# Nanobody variants against a Coprococcus HTH domain

The target, a helix-turn-helix (HTH) domain from Coprococcus: MGANSKKREMRRYELKKHLIWVNSTSYRELKEKFDVCDKVIVGDLEYIEDVEGITLERKPGVGGYVRVAQSWRNRKCPMRPAEEMAMLTAYKKEEDPELKNIFLGILIEYCSPSSYENDI

The starting nanobody: QLQLVESGGGLVQAGGSMRLSCAASRNIDDYVMGWHRQAPGKQRELVAKIFGTYTAYADSVKGRFTISRDNTKNTVYLQMNSLKVEDTAVYYCAAAELFIAFDYWGQGTQVTVSS

Computed backbone of the complex, before any changes:
Amino acid sequence: MGANSKKREMRRYELKKHLIWVNSTSYRELKEKFDVCDKVIVGDLEYIEDVEGITLERKPGVGGYVRVAQSWRNRKCPMRPAEEMAMLTAYKKEEDPELKNIFLGILIEYCSPSSYENDI
Amino acid sequence: QLQLVESGGGLVQAGGSMRLSCAASRNIDDYVMGWHRQAPGKQRELVAKIFGTYTAYADSVKGRFTISRDNTKNTVYLQMNSLKVEDTAVYYCAAAELFIAFDYWGQGTQVTVSS
Repeated sequence: MGANSKKREMRRYELKKHLIWVNSTSYRELKEKFDVCDKVIVGDLEYIEDVEGITLERKPGVGGYVRVAQSWRNRKCPMRPAEEMAMLTAYKKEEDPELKNIFLGILIEYCSPSSYENDI
Repeated sequence: QLQLVESGGGLVQAGGSMRLSCAASRNIDDYVMGWHRQAPGKQRELVAKIFGTYTAYADSVKGRFTISRDNTKNTVYLQMNSLKVEDTAVYYCAAAELFIAFDYWGQGTQVTVSS
């Protein structure tokens, strides 16, 4: 797998985590965060919907948005509370930056939303 | 155990800028840090949060407020630009472990925006 393909995979992974983390974002914010053009962002969003199975709501144009649909956010969490705590503990102890980032991705995607967050 | 101390609040004219600081008593790398505010007679609301490189903002402050952190100083900042009278509130720094409510709170700093 070439260097450009690995960079695209990492960008898409970080974009997925970001989309789940925030309540809503915009094409402008995504282009600025990832330093890529509109076409790249559109392709990444299509990949996240079609391959990762995350339902997105999008409104193009000025004043538009991109967000993960509430229906996807309301899905049943696949992890039991004990499994979530085990993953959180592993994440906190992990010192390898690459592995720690992977644990964070698992927590963001597969664990229950934190009660510290309400609408942002 | 984790102690948070806010500073930087005060009086500012509408359209002005102000920067709040939150000093933590220990490392905050694994905490979600947040700025909440509470205006008189209103419920406390979260206006910004940060974890690693992940930030989020309430719609009422997007484009005007910026949350940031300096891990070498265990400090979180809230840069507030284009301030409005509606931004008048006590601002609280708070910290949470992932998947746990914000359980660590500062005492708050008053921000007053005059017209």

The site spans target helices bearing Trp21, Leu88, Tyr91 and Leu104, and a loop from Cys111 to Ile120. The binder meets it with its three binding loops, CDR1 to CDR3, and part of its framework. Numbering is sequential along each chain, not by an antibody scheme.

All structures and binding effects here are computed, not measured. Each variant is built on and compared with the working design, the best so far.

## 1. Phe99 to Ile

In CDR3, Phe99 rests against target Leu107, Cys111, Ser112 and Pro113. With Ile here, does the nanobody bind the target better or worse than the starting design does?

Prediction: Better, and this becomes the working design. Ile99 keeps target Cys111 and Ser112 and trades the others for Glu84 and Leu88. Its compact, branched shape may fit better between helix and loop.

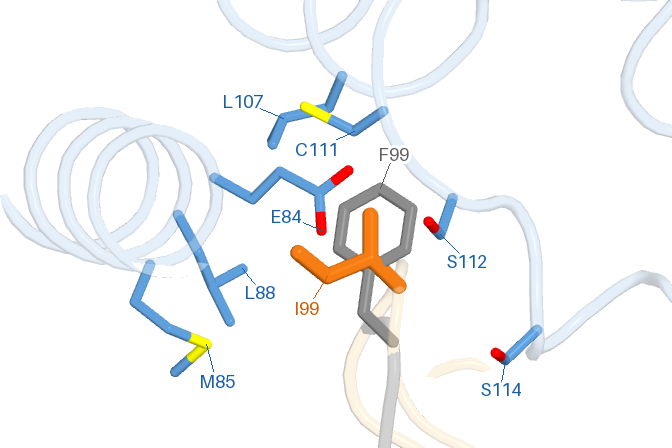
Phe99 to Ile, old side chain gray and new orange, with target residues including Glu84, Leu88 and Cys111 in blue. Only one of the repeated predictions is pictured each time, with dashes for its possible hydrogen bonds; only those that persist from model to model count as bonds in the text.

## 2. Leu98 to Gly

Leu98 in CDR3 touches target Tyr91 and Leu104. Is the Gly variant a stronger binder or a weaker one?

Prediction: A much weaker one. Gly98 only grazes the target, the binder shifts, and its Asp30 exchanges a salt bridge with target Lys100 for one with Lys92. Removing the side chain probably removes a hydrophobic anchor.

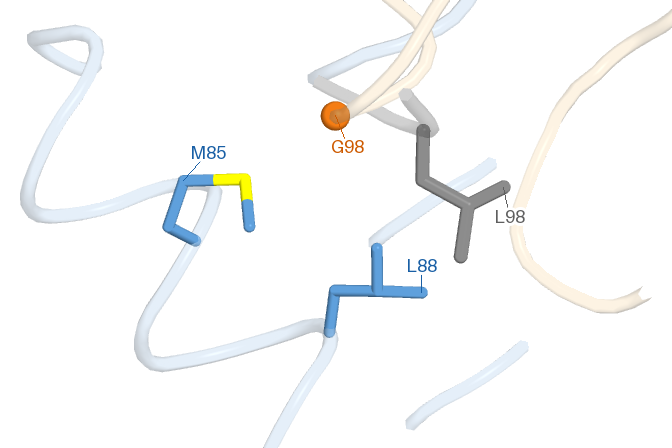
Leu98 to Gly near target Met85 and Leu88, with the old binder overlaid on the new pose.

## 3. Leu98 to Tyr

Does replacing the same Leu98, beside target Tyr91 and Leu104, with Tyr weaken or strengthen the grip?

Prediction: It weakens it greatly. The binder moves, Tyr98 lies against target Met85, and binder Asp30 loses target Tyr91 and Lys100. The ring may be too bulky for the space leucine fills.

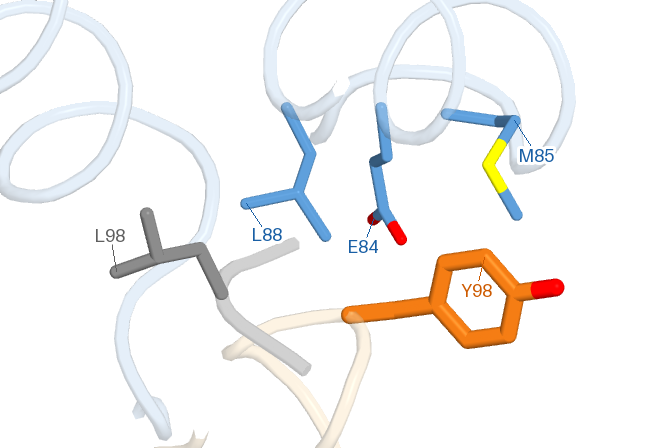
Leu98 to Tyr near target Glu84, Met85 and Leu88, with the old binder overlaid on the new pose.

## 4. Lys49 to Val

Lys49 in CDR2 lies against target Trp21 and Ile120 and hydrogen-bonds to the Trp21 backbone. Is binding better or worse with Val?

Prediction: Far worse. The variant cannot be placed reliably on the target. Valine lacks lysine's reach and its side-chain hydrogen bond donor, which may explain the loss.

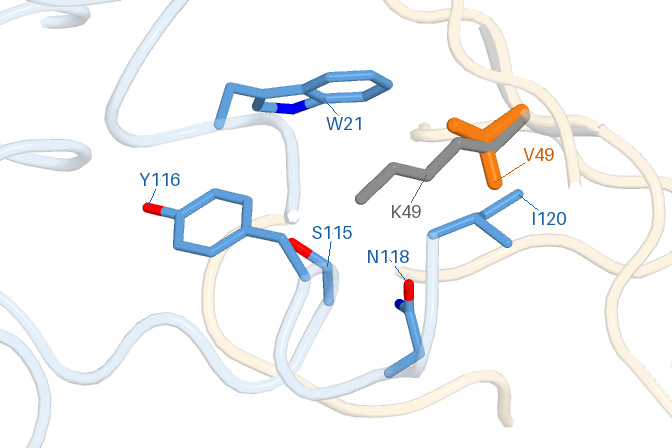
Lys49 to Val, overlaid on the earlier pose near target Trp21 and Ile120.

## 5. Ile99 to Leu

Ile99 contacts target Glu84, Leu88, Cys111 and Ser112. Does its isomer Leu make a stronger or a weaker binder?

Prediction: A weaker one. Leu99 swaps target Ser112 for Leu107 and adds a backbone hydrogen bond with Ser115, while binder Asp30 loses its hydrogen bond to target Tyr91. Branching close to the backbone, as in isoleucine, may suit this spot.

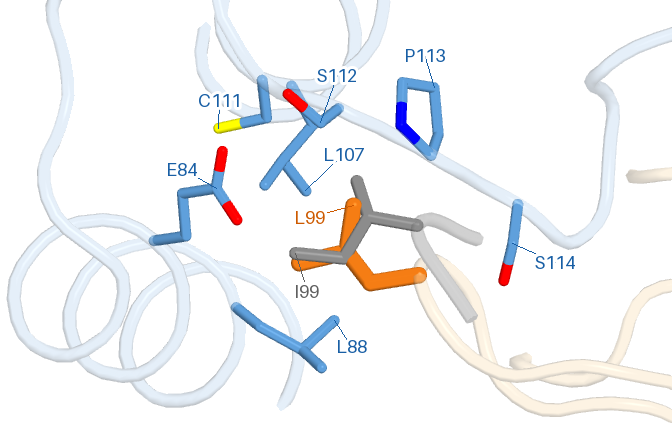
Ile99 to Leu among target Glu84, Leu88, Leu107 and Cys111.

## 6. Lys49 to Phe

Lys49 offers target Trp21 both packing and a hydrogen bond, and also touches Ile120. Does Phe loosen or tighten the hold?

Prediction: It loosens it sharply, and no dependable bound arrangement emerges. Hydrophobic bulk apparently cannot replace a flexible chain with a charged tip.

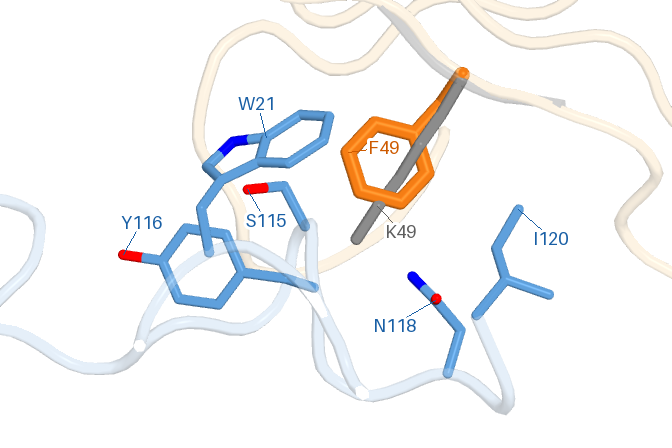
Lys49 to Phe, overlaid on the earlier pose near target Trp21, Tyr116 and Ile120.

## 7. Ile100 to Gly and Phe102 to Leu

In CDR3, Ile100 brushes target Met85, Leu88, Ser114 and Ser115, while Phe102 skims target Ser115 and Asn118. Is binding better or worse with Gly100 and Leu102 together?

Prediction: Better, and both are carried forward. Neither new residue keeps a steady contact, but the binder repositions. Its Asp30 leaves target Tyr91 and Lys100 for Leu88 and a salt bridge with Lys92, and its His36 hydrogen-bonds to target Tyr116. Trimming bulk may permit better seating, though neither substitution can be credited alone.

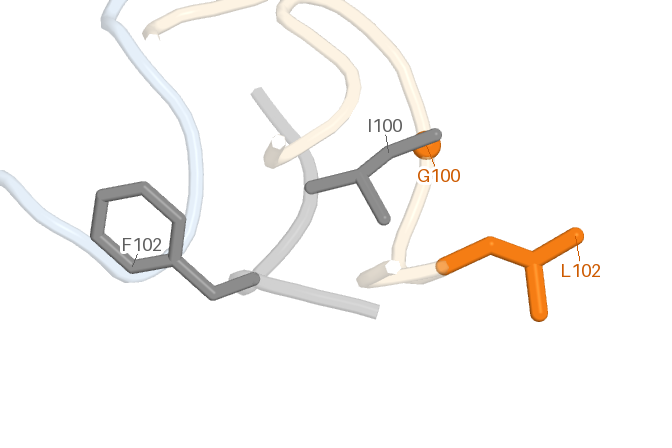
Ile100 to Gly and Phe102 to Leu, with the old binder overlaid on the new pose and no target residue close enough to draw.

## 8. Val32 to Phe

Val32 in CDR1 nestles among target Trp21, Pro113 and Tyr116. Is the Phe variant stronger or weaker?

Prediction: Much weaker. Phe32 keeps those partners and adds a backbone hydrogen bond with Tyr116. However, binder His36 loses its bond to that tyrosine, and binder Leu98 loses target Pro113, suggesting that the ring crowds the target loop.

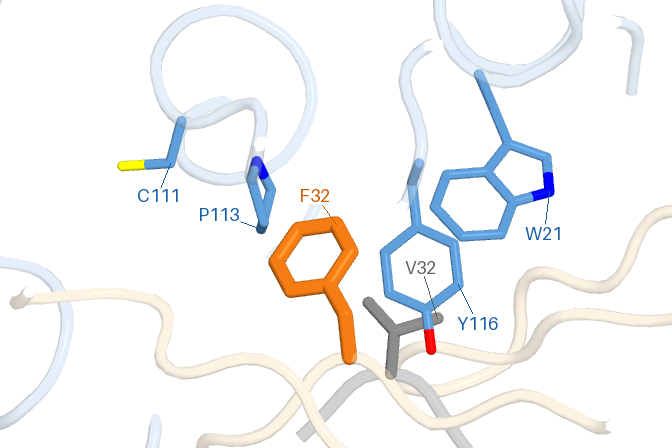
Val32 to Phe among target Trp21, Pro113 and Tyr116.

## 9. Lys49 to Arg

Lys49 now touches target Trp21, Tyr116 and Ile120, still bonding to the Trp21 backbone. Does Arg weaken or strengthen the grip?

Prediction: Neither; it is essentially unchanged, and Lys stays. Arg49 preserves the hydrogen bond and meets target Trp21, Asn118 and Ile120. Another long, positively charged donor seems able to do the same job.

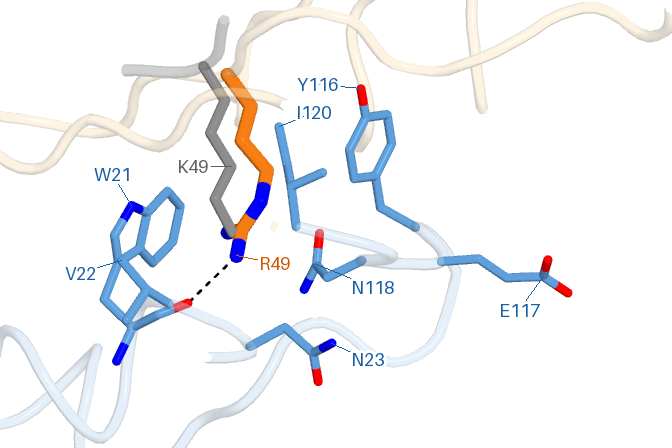
Lys49 to Arg beside target Trp21, Asn118 and Ile120.

## 10. Ala56 to Asp

Ala56 in CDR2 sits against target Trp21 and Ile120. Does Asp leave the nanobody binding the target better or worse?

Prediction: Worse. Asp56 instead touches target Val22 and hydrogen-bonds to the Asn23 backbone, while binder Lys49 loses target Ile120. The new bond probably does not repay the cost of putting a carboxylate beside a hydrophobic patch.

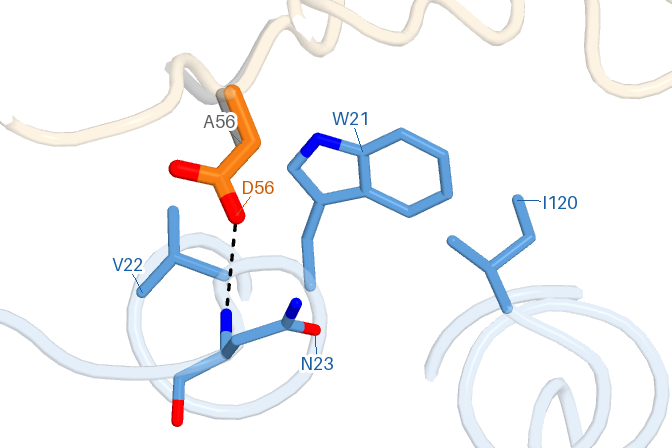
Ala56 to Asp beside target Trp21, Val22, Asn23 and Ile120.

## 11. Asp30 to Glu and Gly34 to Arg

In CDR1, Asp30 touches target Leu88 and forms a salt bridge with Lys92, while Gly34 just reaches target Tyr116. Do Glu30 and Arg34 together give a stronger or a weaker binder?

Prediction: A far weaker one. The pose changes, leaving Glu30 without a lasting partner and Arg34 against target Ser114. Binder Arg44 gains a salt bridge with target Glu117, but binder Val32 loses target Trp21 and Tyr116. That lost packing may matter, and either substitution could be responsible.

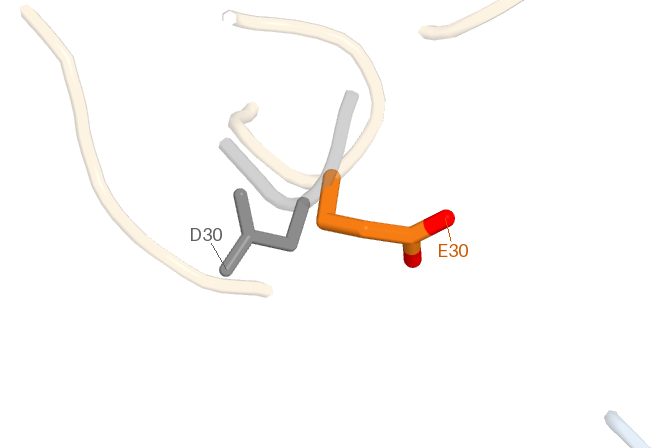
Asp30 to Glu, with the old binder overlaid on the new pose and no target residue close enough to draw.

## 12. Asp29 to Ala

Asp29 in CDR1 forms a salt bridge with target Lys100. Does Ala loosen or tighten the hold?

Prediction: Neither, so Asp stays. Ala29 only brushes target Tyr91, while binder Lys49 gains a hydrogen bond to the backbone of target Glu117. The salt bridge may be worth little, as is common where water competes for the charges.

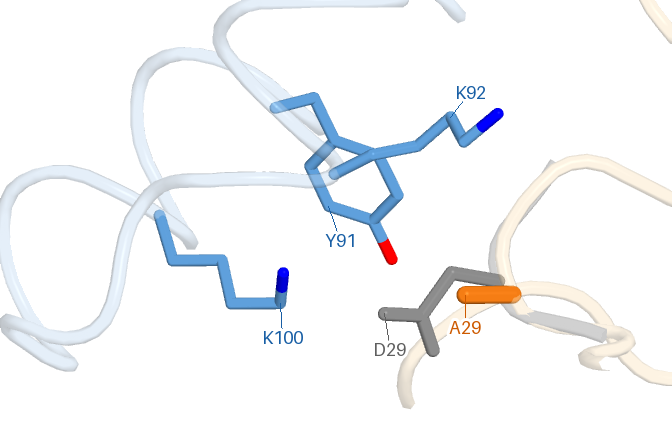
Asp29 to Ala near target Tyr91, Lys92 and Lys100.

## 13. Gly52 to Met

Gly52 in CDR2 makes glancing contact with target Tyr91 and Leu104. Is binding better or worse with Met?

Prediction: Far worse. Met52 settles against both, but binder Phe51 and Leu98 each lose target Leu107. The added side chain may act as a wedge that disrupts existing packing.

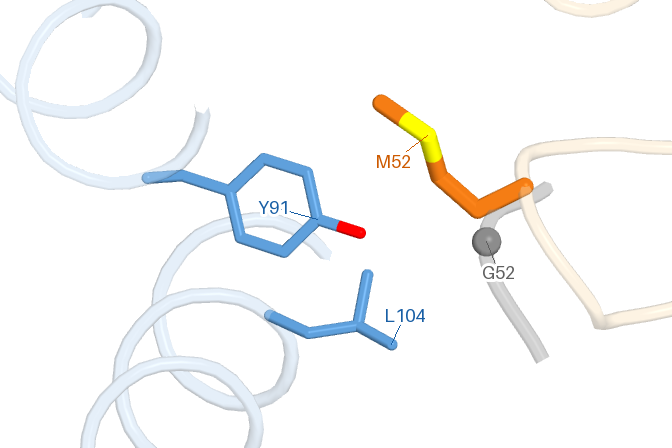
Gly52 to Met beside target Tyr91 and Leu104.

## 14. Asp103 to Asn

Asp103 in CDR3 scarcely reaches target Ser115. Does Asn make the binder stronger or weaker?

Prediction: Neither; it binds equivalently, and Asp stays. Asn103 has the same faint contact, though binder His36 loses its hydrogen bond to target Tyr116. Charge seems to matter little at this edge.

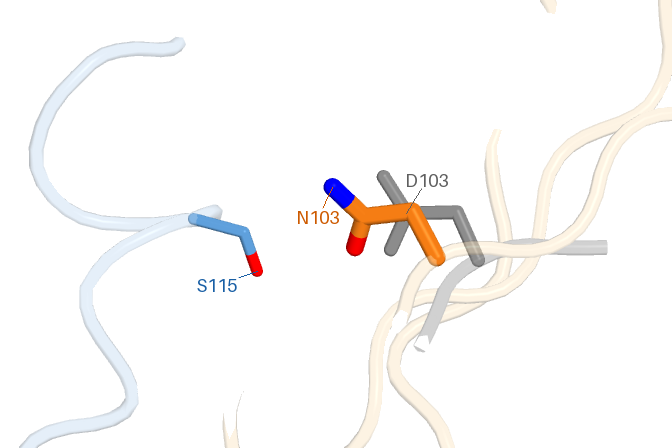
Asp103 to Asn near target Ser115.

## 15. Val32 to Tyr

Does replacing Val32, amid target Trp21, Pro113 and Tyr116, with Tyr weaken or strengthen the grip?

Prediction: It weakens it greatly. Tyr32 retains target Trp21 and Pro113 but loses Tyr116, while binder Leu98 gains target Leu88. As with Phe, the ring appears too large here.

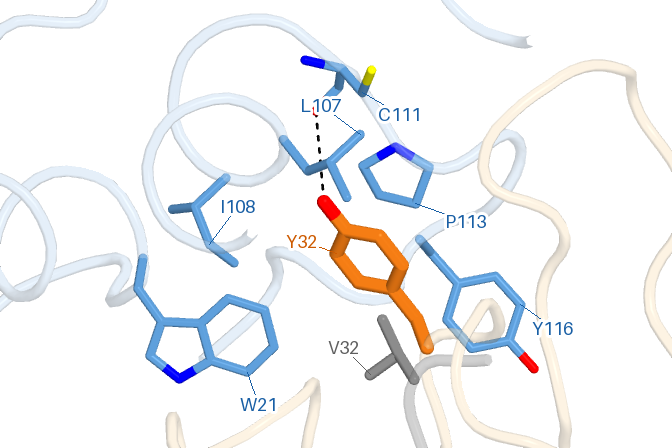
Val32 to Tyr among target Trp21, Pro113 and Tyr116.

## 16. Lys49 to Val

With CDR3 now trimmed, Lys49 touches target Tyr116 as well as Trp21 and Ile120. Is binding better or worse with Val in this setting?

Prediction: Far worse again, with no trustworthy pose. The need for a long donor reaching the backbone of target Trp21 seems to persist after the binder repositions.

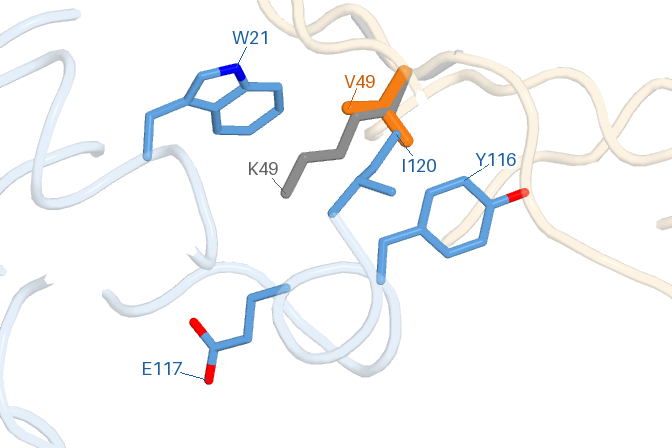
Lys49 to Val, overlaid on the earlier pose near target Trp21, Tyr116 and Ile120.

## 17. Tyr54 to Phe

Tyr54 in CDR2 hydrogen-bonds to target Lys17 and lies against Lys17, Trp21, Leu104 and Ile108. Is the Phe variant stronger or weaker?

Prediction: Neither, and the working design stands. Phe54 loses the hydrogen bond but keeps the packing, suggesting that the hydroxyl contributes little.

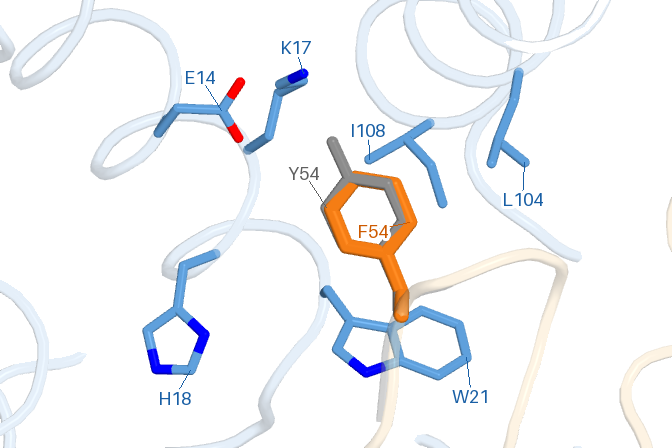
Tyr54 to Phe among target Lys17, Trp21, Leu104 and Ile108.

## 18. Tyr54 to Leu

Does exchanging Tyr54 for Leu, against the same target Lys17, Trp21, Leu104 and Ile108, loosen or tighten the hold?

Prediction: It tightens it, and Leu54 joins the working design. It keeps those neighbours and makes a backbone hydrogen bond with target Trp21, while binder Thr55 loses its own. A smaller aliphatic side chain may fit this hydrophobic patch more snugly than either ring.

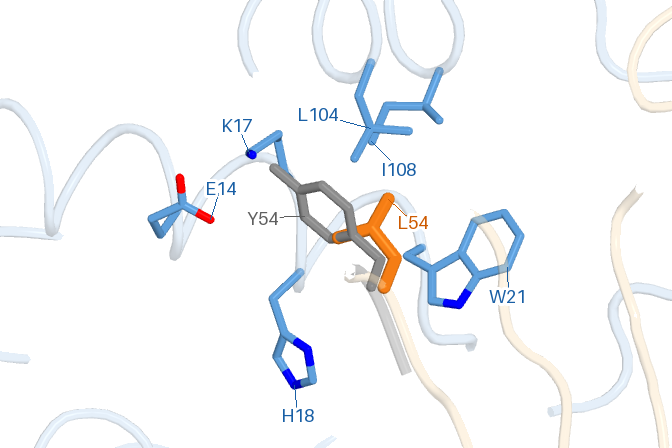
Tyr54 to Leu among target Lys17, Trp21, Leu104 and Ile108.

## 19. Phe51 to Met

Phe51 in CDR2 contacts target Trp21, Tyr91, Leu104 and Leu107. Does Met leave the nanobody binding the target better or worse?

Prediction: Neither; binding looks about equal, and Phe stays. Met51 keeps all but Leu107, and binder Thr53 gains a hydrogen bond to target Asn101. A flexible hydrophobic chain apparently can stand in for the ring.

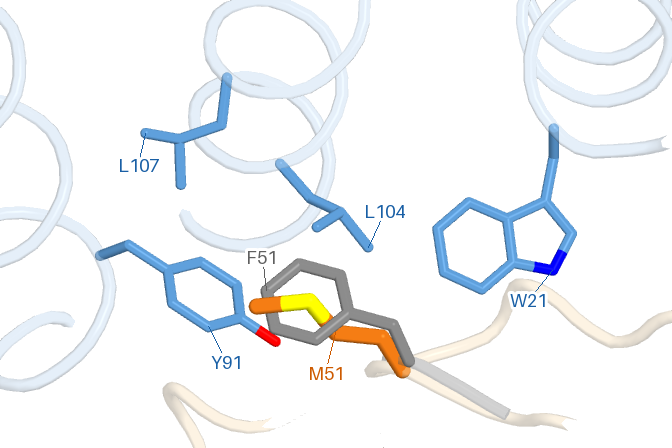
Phe51 to Met among target Trp21, Tyr91, Leu104 and Leu107.

## What does this target want from a binder?

The best of the series is variant 18: QLQLVESGGGLVQAGGSMRLSCAASRNIDDYVMGWHRQAPGKQRELVAKIFGTLTAYADSVKGRFTISRDNTKNTVYLQMNSLKVEDTAVYYCAAAELIGALDYWGQGTQVTVSS

It carries Tyr54 to Leu, Phe99 to Ile, Ile100 to Gly and Phe102 to Leu, and is predicted to bind far better than the starting nanobody, with a confidently modelled interface.

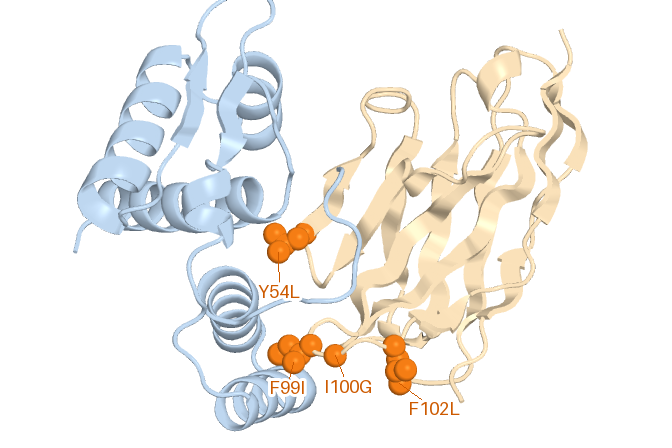
The final complex, target pale blue and binder pale orange, with side chains that differ from the start as orange spheres.

The predictions favor close hydrophobic packing around target Trp21 and Ile120, supplied by binder Val32, Ala56, Phe or Met at 51, and Leu rather than a ring at 54. Beside them, position 49 needs a long, positive donor, Lys or Arg, to reach that tryptophan's backbone.

In CDR3, they favor Leu98 against target Leu107 and Pro113, Ile99 against target Glu84, Met85 and Cys111, and the smaller Gly100 and Leu102 as a pair. Binder Asp30, paired with target Lys92, is reasonable to keep, though it is never varied alone. The charges at binder positions 29 and 103 each look dispensable.

The choices predicted to harm binding are aromatic rings at binder positions 32, 49 and 98, Val at 49, Gly at 98, Leu at 99, Met at 52, Asp at 56, and Glu30 combined with Arg34. Overall, the predictions favor side chains that fit the available space and leave their neighbours' packing intact.